# Designing a helical minibinder against a VOC domain protein

The site on this target, a VOC domain-containing protein from the Terrabacteria group, poses a problem of mixed chemistry. Leucine, valine and phenylalanine side chains lie among glutamates and asparagines, so a binder must cover a nonpolar surface while accommodating polar groups that give up water reluctantly. All structures and outcomes here are computed predictions, plausible but untested by measurement.

Target sequence: MENKFELAHLGINTPDPESALELAKLLSLVFNLNPRHGQKSEFAGEYFECMKSPFLGENGHIAMRTPDLDAAVEELRGKGFAFKMETAAYTEDGKLKNIYLDDEFGGFAIHIMRG

Starting binder sequence: SFFLNALRRLTAAAERIKAGQGLAEQRRKLDDIQRDLDEEHAQGNIPRNGFFIGNILIALVRAALEQAEREQAAQ

In silico complex, binder last:
């Protein structure tokens, strides 16, 4: 069975909260998006997540969304992809919500999220 | 930091470009930002991701400037 994946957002690393805010403002200005404050990030619309401190990926990360994350993880393992299990995040009822692939691609980390 | 200051300079330029204000001046400011970024990179004073992202952002604002210049020339 082939799971459906959709692009959720692009994370961009910045060194500090002020830089994250300014980058989100710039992207929002250029692309006519709505900026939004988050706990770990500043957002420009639904697609750009500007990290308040660097995280996985030299440049940032790509978030892919899929409805059945457990099945999607199994499918990707079958294709030879590994996962950073220490990055696994779970819902309150114990369902896997988010997890990173073990490798970086083009300077970007990739994570898969339920949704 | 250099990155934060560069972002602020780019935002100010983008605001003026969107308003159609002083496009020749904004072109000079973008050229200055590009030169400063290149110099910081050559000196090893900016990490590789900052240089990569900085170049993308300058290109985006420069594209907006060029569109604004075309619109003014057509009026």
């Amino acid at each position: 069975m082939e799971n459906k994946f959709e692009l959720a957002h692009l994370g961009i690393n910045t060194p500090d909260p002020e830089s994250a805010l300014e980058l989100a403002k710039l992207l929002s200005l250029v692309f006519n998006l709505n900026p939004r404050h988050g706990q770990k990030s500043e957002f420009a619309g639904e697609y750009f997540e500007c990290m308040k401190s660097p995280f996985l990926g030299e440049n940032g990360h790509i978030a892919m969304r899929t409805p059945d994350l457990d099945a999607a993880v199994e499918e990707l393992r079958g294709k030879g992809f590994a996962f950073k299990m220490e990055t696994a995040a779970y819902t309150e009822d114990g369902k896997l919500k988010n997890i990173y692939l073990d490798d970086e691609f083009g300077g970007f980390a990739i994570h898969i999220m339920r949704g | 930091s250099f990155f934060l200051n560069a972002l602020r300079r780019l935002t100010a330029a983008a605001e003026r470009i969107k308003a159609g204000q002083g496009l020749a001046e904004q072109r000079r400011k973008l050229d200055d930002i590009q030169r400063d970024l290149d110099e910081e990179h050559a000196q090893g004073n900016i990490p590789r991701n900052g240089f990569f992202i900085g170049n993308i952002l300058i290109a985006l604002v420069r594209a907006a400037l060029e569109q604004a210049e075309r619109e003014q020339a057509a009026q």

The 75-residue binder meets the target through its helices 1 and 3. Each trial makes one swap in the baseline, meaning the best design so far.

## The target's helical face

The first trial is Glu15→Arg in binder helix 1, where the glutamate rests against target Leu29. The predicted effect is improved engagement relative to the baseline, and the swap is kept. Arginine retains that contact, while binder Phe52 gains one with target Phe108 and binder Leu60 with target Val30. Its long aliphatic stem may cover Leu29 well, although the gains elsewhere leave the cause uncertain.

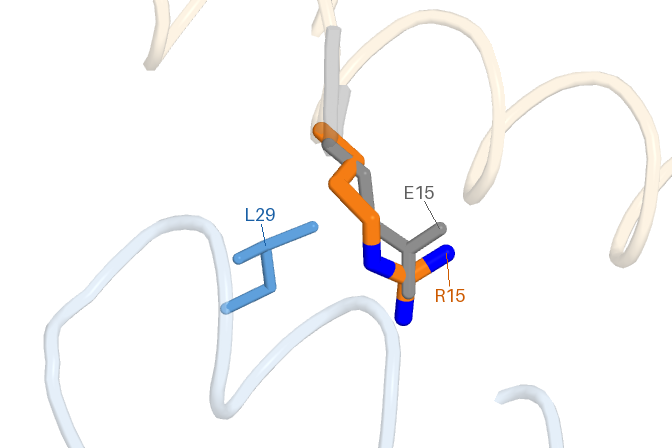
Glu15→Arg beside target Leu29, with the old side chain in gray, the new one in orange and target residues in blue. Only one of the repeated predictions is pictured each time, with dashes for its possible hydrogen bonds; the text counts only contacts that most of the models share.

Leu7→Phe alters a helix 1 residue that lies against target Ser19, Glu22 and Leu23. Against the target, the Phe7 form is predicted to perform far worse than the baseline. The model finds no reliable binding arrangement, perhaps because a rigid ring cannot fit the space that leucine occupies.

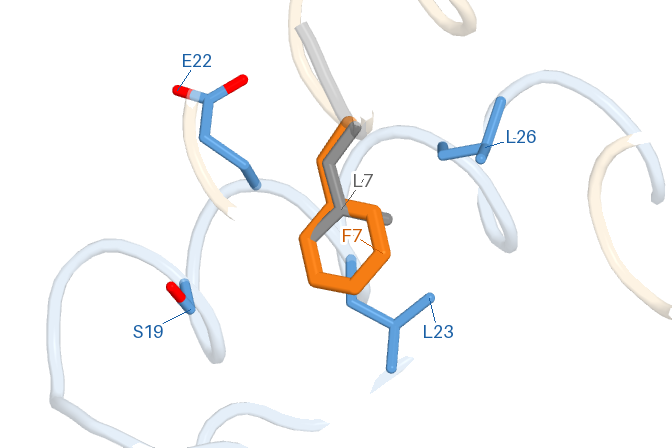
Leu7→Phe with target Ser19, Glu22, Leu23 and Leu26.

Further along helix 1, Ala14→Val enlarges a side chain that touches target Leu29. The swap is likely beneficial for binding and joins Arg15 in the baseline. Valine reaches target Leu26 and Val30 as well as Leu29, which suggests that its extra methyl groups fill nonpolar space that alanine leaves open.

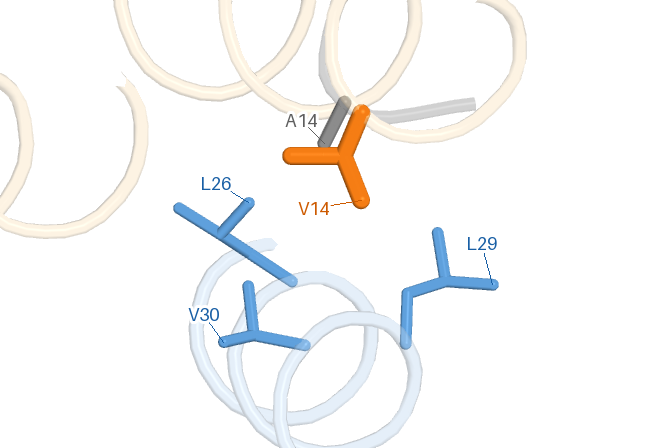
Ala14→Val with target Leu26, Leu29 and Val30.

In binder helix 3, Leu57→Trp replaces a residue seated against target Leu23 and Leu26. Modelled engagement falls far below that of the baseline. The complex can no longer be placed with confidence, and the likely explanation is that the indole is too bulky for this closely fitted surface.

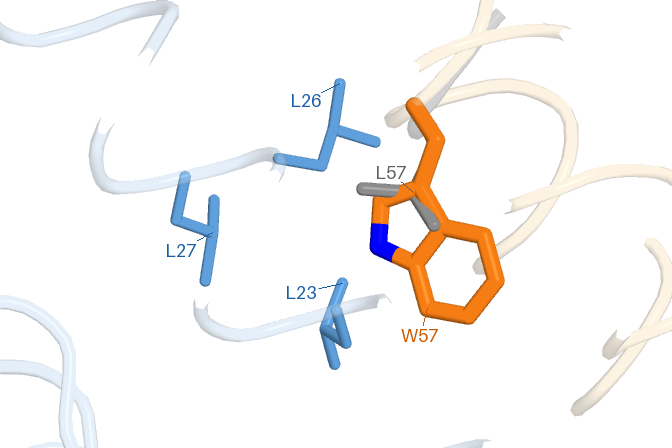
Leu57→Trp with target Leu23, Leu26 and Leu27.

## The margins and the binder's other surfaces

Gly54→Ser adds a small side chain at a helix 3 position with no persistent target contact. The Ser54 form is expected to perform on a par with the baseline and is not adopted. Serine also stays clear of the target, and a new contact between binder Phe3 and target Thr14 brings no evident advantage.

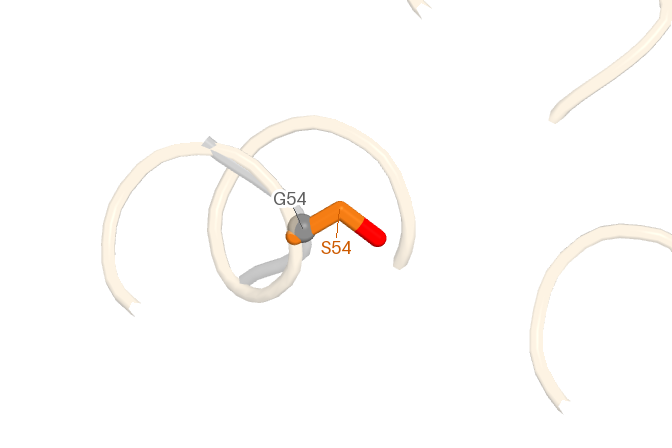
Gly54→Ser, with no target residue near enough to draw.

Arg15→Glu restores the original residue where arginine lies against target Leu29, now with Val14 alongside. The swap is likely neutral for binding, so Arg15 stays. Glutamate only grazes Leu29. This result tempers the first trial: any advantage of arginine seems to depend on context, possibly because Val14 now covers the same patch.

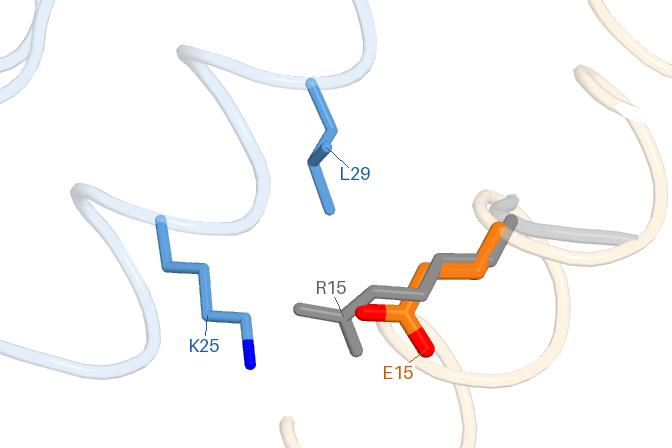
Arg15→Glu with target Lys25 and Leu29.

Asn49→Glu introduces a charge in helix 3, where asparagine sits against the target's loop residues Glu58 and Asn59. The computed effect is a large reduction in engagement relative to the baseline. Glutamate makes only glancing contact with these residues and target Asn13. Repulsion from Glu58 is a plausible cause, perhaps compounded by the longer side chain.

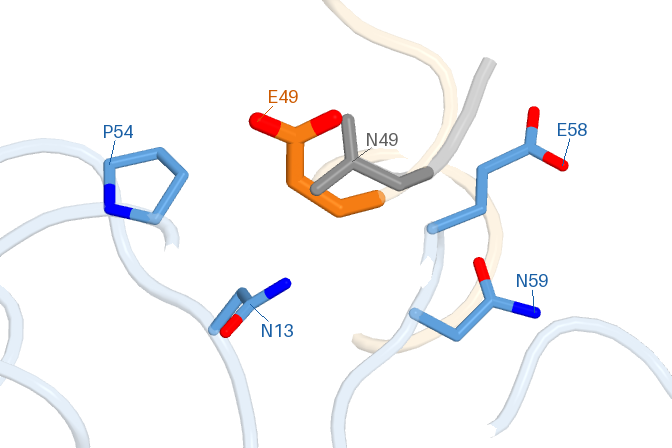
Asn49→Glu with target Asn13, Pro54, Glu58 and Asn59.

Glu71→Arg reverses a charge near the end of helix 3, at a position that does not engage the target. The Arg71 form is predicted to bind about as well as the baseline, which is unchanged. Arginine makes no lasting contact either, so the charge is probably too remote to matter.

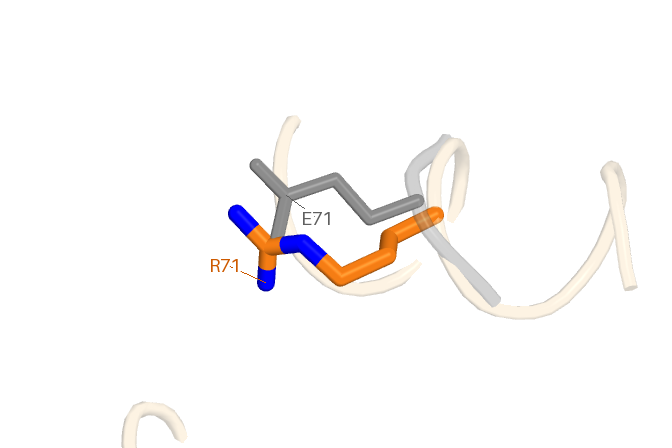
Glu71→Arg, with no target residue in drawing range.

## The course of helix 1

Leu7→Arg puts a charged residue in place of the leucine that meets target Ser19, Glu22 and Leu23. The swap is likely to be severely detrimental to binding. No dependable complex emerges. Although Glu22 could in principle offer a salt bridge, the length of arginine and the cost of burying its charge probably outweigh that opportunity.

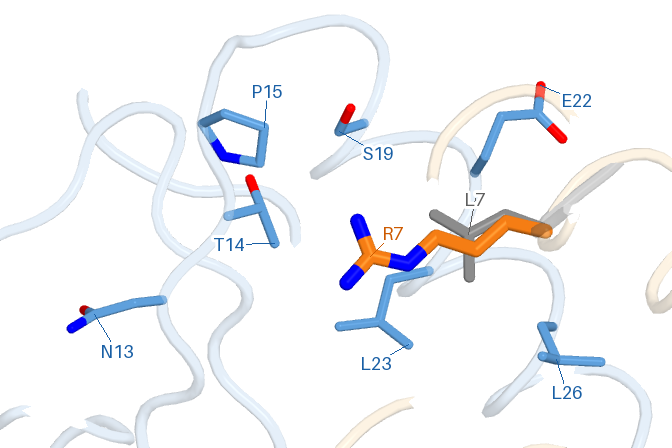
Leu7→Arg with nearby target residues, including Ser19, Glu22, Leu23 and Leu26.

Lys18→Ala truncates a helix 1 side chain that hydrogen-bonds to the backbone of target Leu29 and to target Asn32. Predicted engagement is greatly reduced relative to the baseline. Alanine has no steady contact with the target, and binder Val14 loses target Leu26. The lysine thus appears to tether this end of the helix and help seat its nonpolar neighbor.

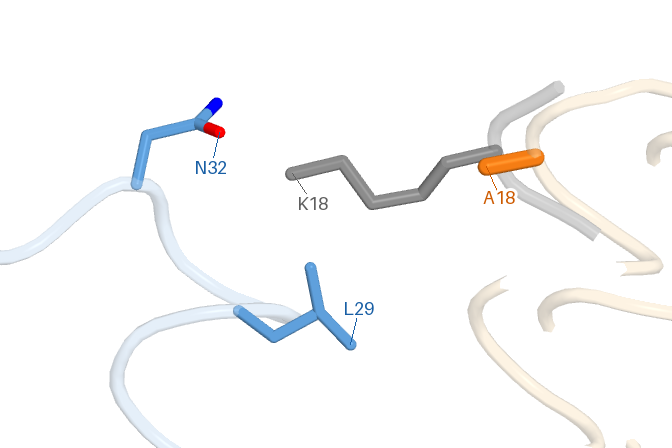
Lys18→Ala with target Leu29 and Asn32.

Val14→Gly removes the side chain that nestles among target Leu26, Leu29 and Val30. Against the target, the Gly14 form is expected to fare much worse than the baseline. Its placement becomes uncertain. Glycine probably leaves a cavity and loosens the helix, consistent with a preference for valine over alanine, and for either over no side chain.

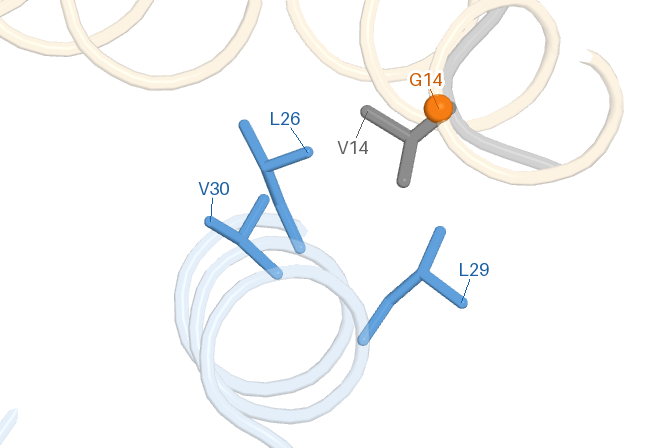
Val14→Gly with target Leu26, Leu29 and Val30.

Leu7→Met offers target Ser19, Glu22 and Leu23 an unbranched side chain of similar volume to the leucine they touch. The swap is likely very harmful to binding. Methionine keeps these contacts, and binder Arg8 gains a salt bridge with target Glu18. However, binder Phe3, Val14 and Leu60 lose target Ser19, Leu26 and Val30, respectively. Taken with the phenylalanine and arginine results, this suggests that leucine's particular shape sets how the whole binder sits.

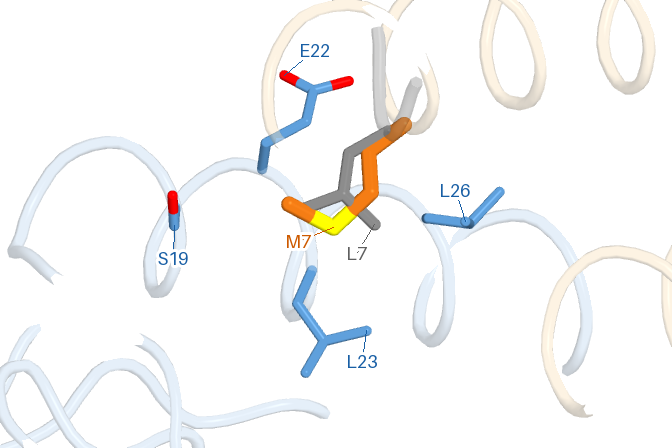
Leu7→Met with target Ser19, Glu22, Leu23 and Leu26.

## Helix 3 beside the target's loops

Arg48→Gln neutralizes the binder residue that forms a salt bridge with target Glu58. Modelled engagement is comparable to that of the baseline, and arginine is retained. Glutamine merely brushes Glu58, so the bridge seems dispensable, as is often true of ion pairs that compete with water.

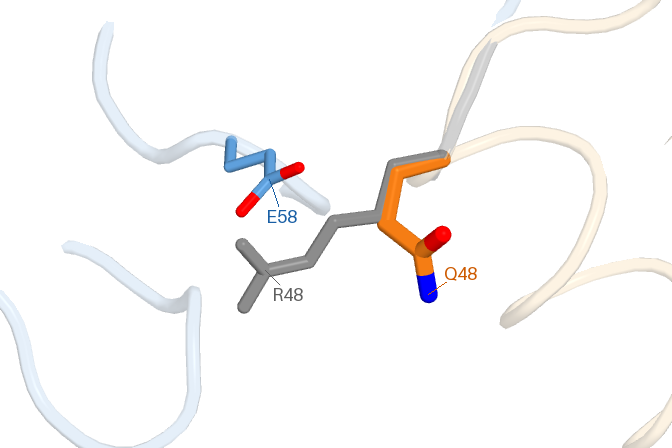
Arg48→Gln with target Glu58.

Gly50→Gln places a polar side chain where glycine has no regular contact with the target. The Gln50 form is predicted to outperform the baseline and is carried forward with Val14 and Arg15. Glutamine touches target Pro15 only lightly, and binder Phe3 loses target Ser19, so the contacts do not explain the gain. Replacing a flexible glycine may stabilize helix 3, although serine at position 54 gives no such benefit.

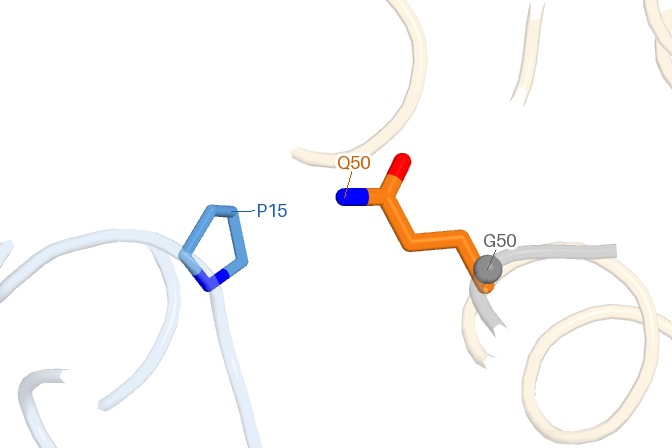
Gly50→Gln with target Pro15.

## Around the end of the target helix

Lys18→Leu substitutes a nonpolar group for the binder's hydrogen-bond donor to target Asn32 and the Leu29 backbone. The swap is likely detrimental to binding relative to the baseline. Leucine just skims Leu29 and can form neither bond. As with alanine, the loss points to a need for a long side chain with a polar tip.

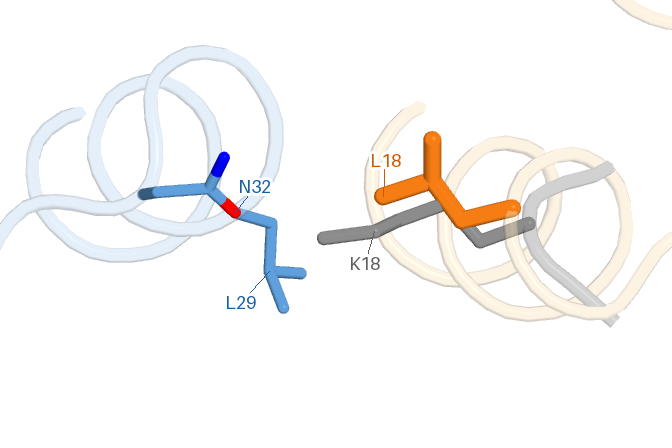
Lys18→Leu with target Leu29 and Asn32.

Leu60→Ser shortens the helix 3 residue that covers target Val30 and Phe31. The computed effect is weaker engagement than the baseline achieves. Serine is in only marginal contact with either residue, although binder Phe3 regains target Ser19. A small hydroxyl-bearing side chain presumably leaves this hydrophobic patch poorly covered.

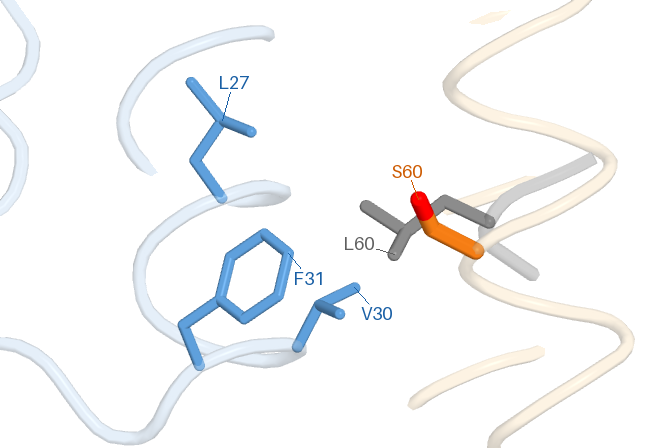
Leu60→Ser with target Leu27, Val30 and Phe31.

Ala12→Pro changes a position within helix 1 that has no sustained target contact. The Pro12 form is expected to bind less well than the baseline. Proline likewise stays off the target, and binder Phe3 again picks up target Ser19. Because proline lacks a backbone amide hydrogen, it probably distorts the helix that presents the neighboring interface residues.

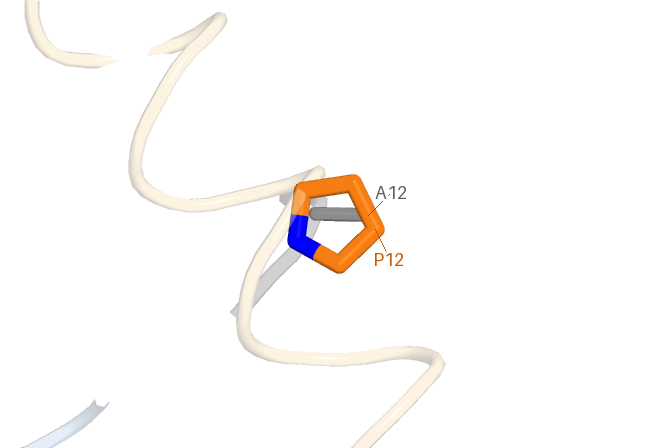
Ala12→Pro, with no target residue close enough to show.

Leu10→Arg brings a charge to the helix 1 residue that leans on target Leu26. The swap is likely unfavorable for binding. Arginine still touches Leu26, and binder Phe3 gains target Thr14 and Ser19. Keeping a contact is evidently not enough, probably because a charged group is costly to hold beside this nonpolar surface.

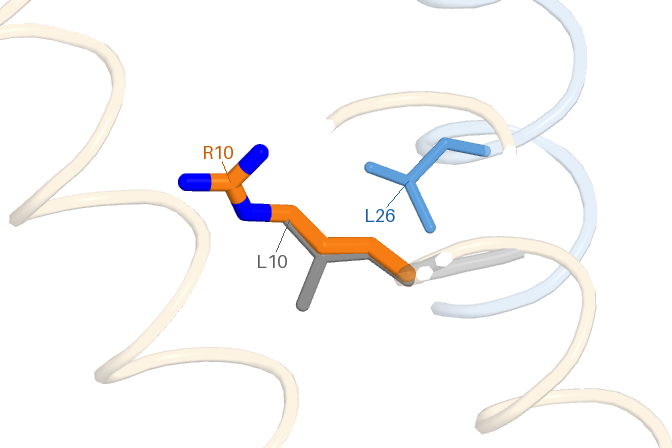
Leu10→Arg with target Leu26.

Leu60→Tyr sets an aromatic ring where leucine meets target Val30 and Phe31. Predicted engagement drops far below that of the baseline. Tyrosine keeps only Phe31, while binder Val14, Asn49 and Phe52 lose target Val30, Glu58 and Asn59, respectively. The ring may wedge the partners apart, which, together with the serine result, implies that this position needs a medium-sized nonpolar residue.

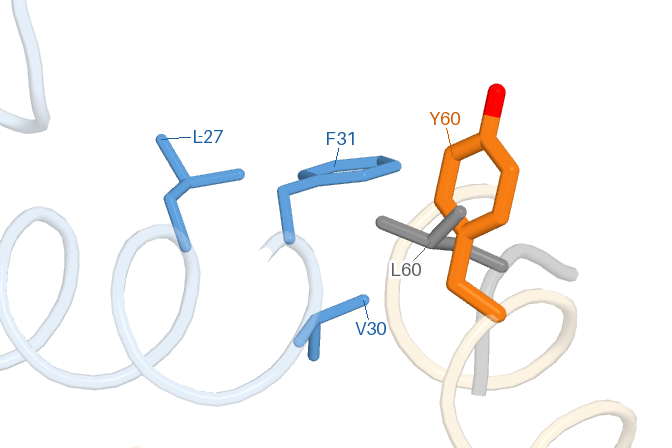
Leu60→Tyr with target Leu27, Val30 and Phe31.

## What the target asks of a binder

The best design combines Ala14→Val, Glu15→Arg and Gly50→Gln. It is predicted to bind far better than the starting design, and its interface is modelled with confidence.

Final binder sequence: SFFLNALRRLTAAVRRIKAGQGLAEQRRKLDDIQRDLDEEHAQGNIPRNQFFIGNILIALVRAALEQAEREQAAQ

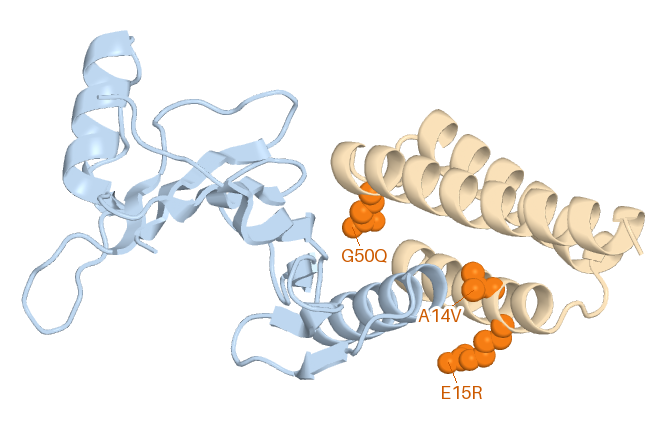
The final complex, with the target in pale blue, the binder in pale orange and the side chains that differ from the start as orange spheres.

The predictions favor closely fitted aliphatic side chains over target Leu23, Leu26, Leu29, Val30 and Phe31: leucine at binder positions 7, 10, 57 and 60, and valine at 14. At the edge of this patch, they favor Lys18 as a hydrogen-bond donor to target Asn32 and the Leu29 backbone. Beside target Glu58, neutral asparagine is preferred to glutamate at binder position 49. Glutamine is favored over glycine at 50 for reasons that remain unclear, while the preference for Arg15 is tentative and positions 48, 54 and 71 tolerate the swaps tried.

The changes the predictions disfavor are aromatic rings at binder positions 7, 57 and 60, arginine at 7 or 10, shrinking 14 or 60, a nonpolar residue at 18, and proline within helix 1. Position 7 appears especially exacting, since even methionine is a poor substitute for its leucine.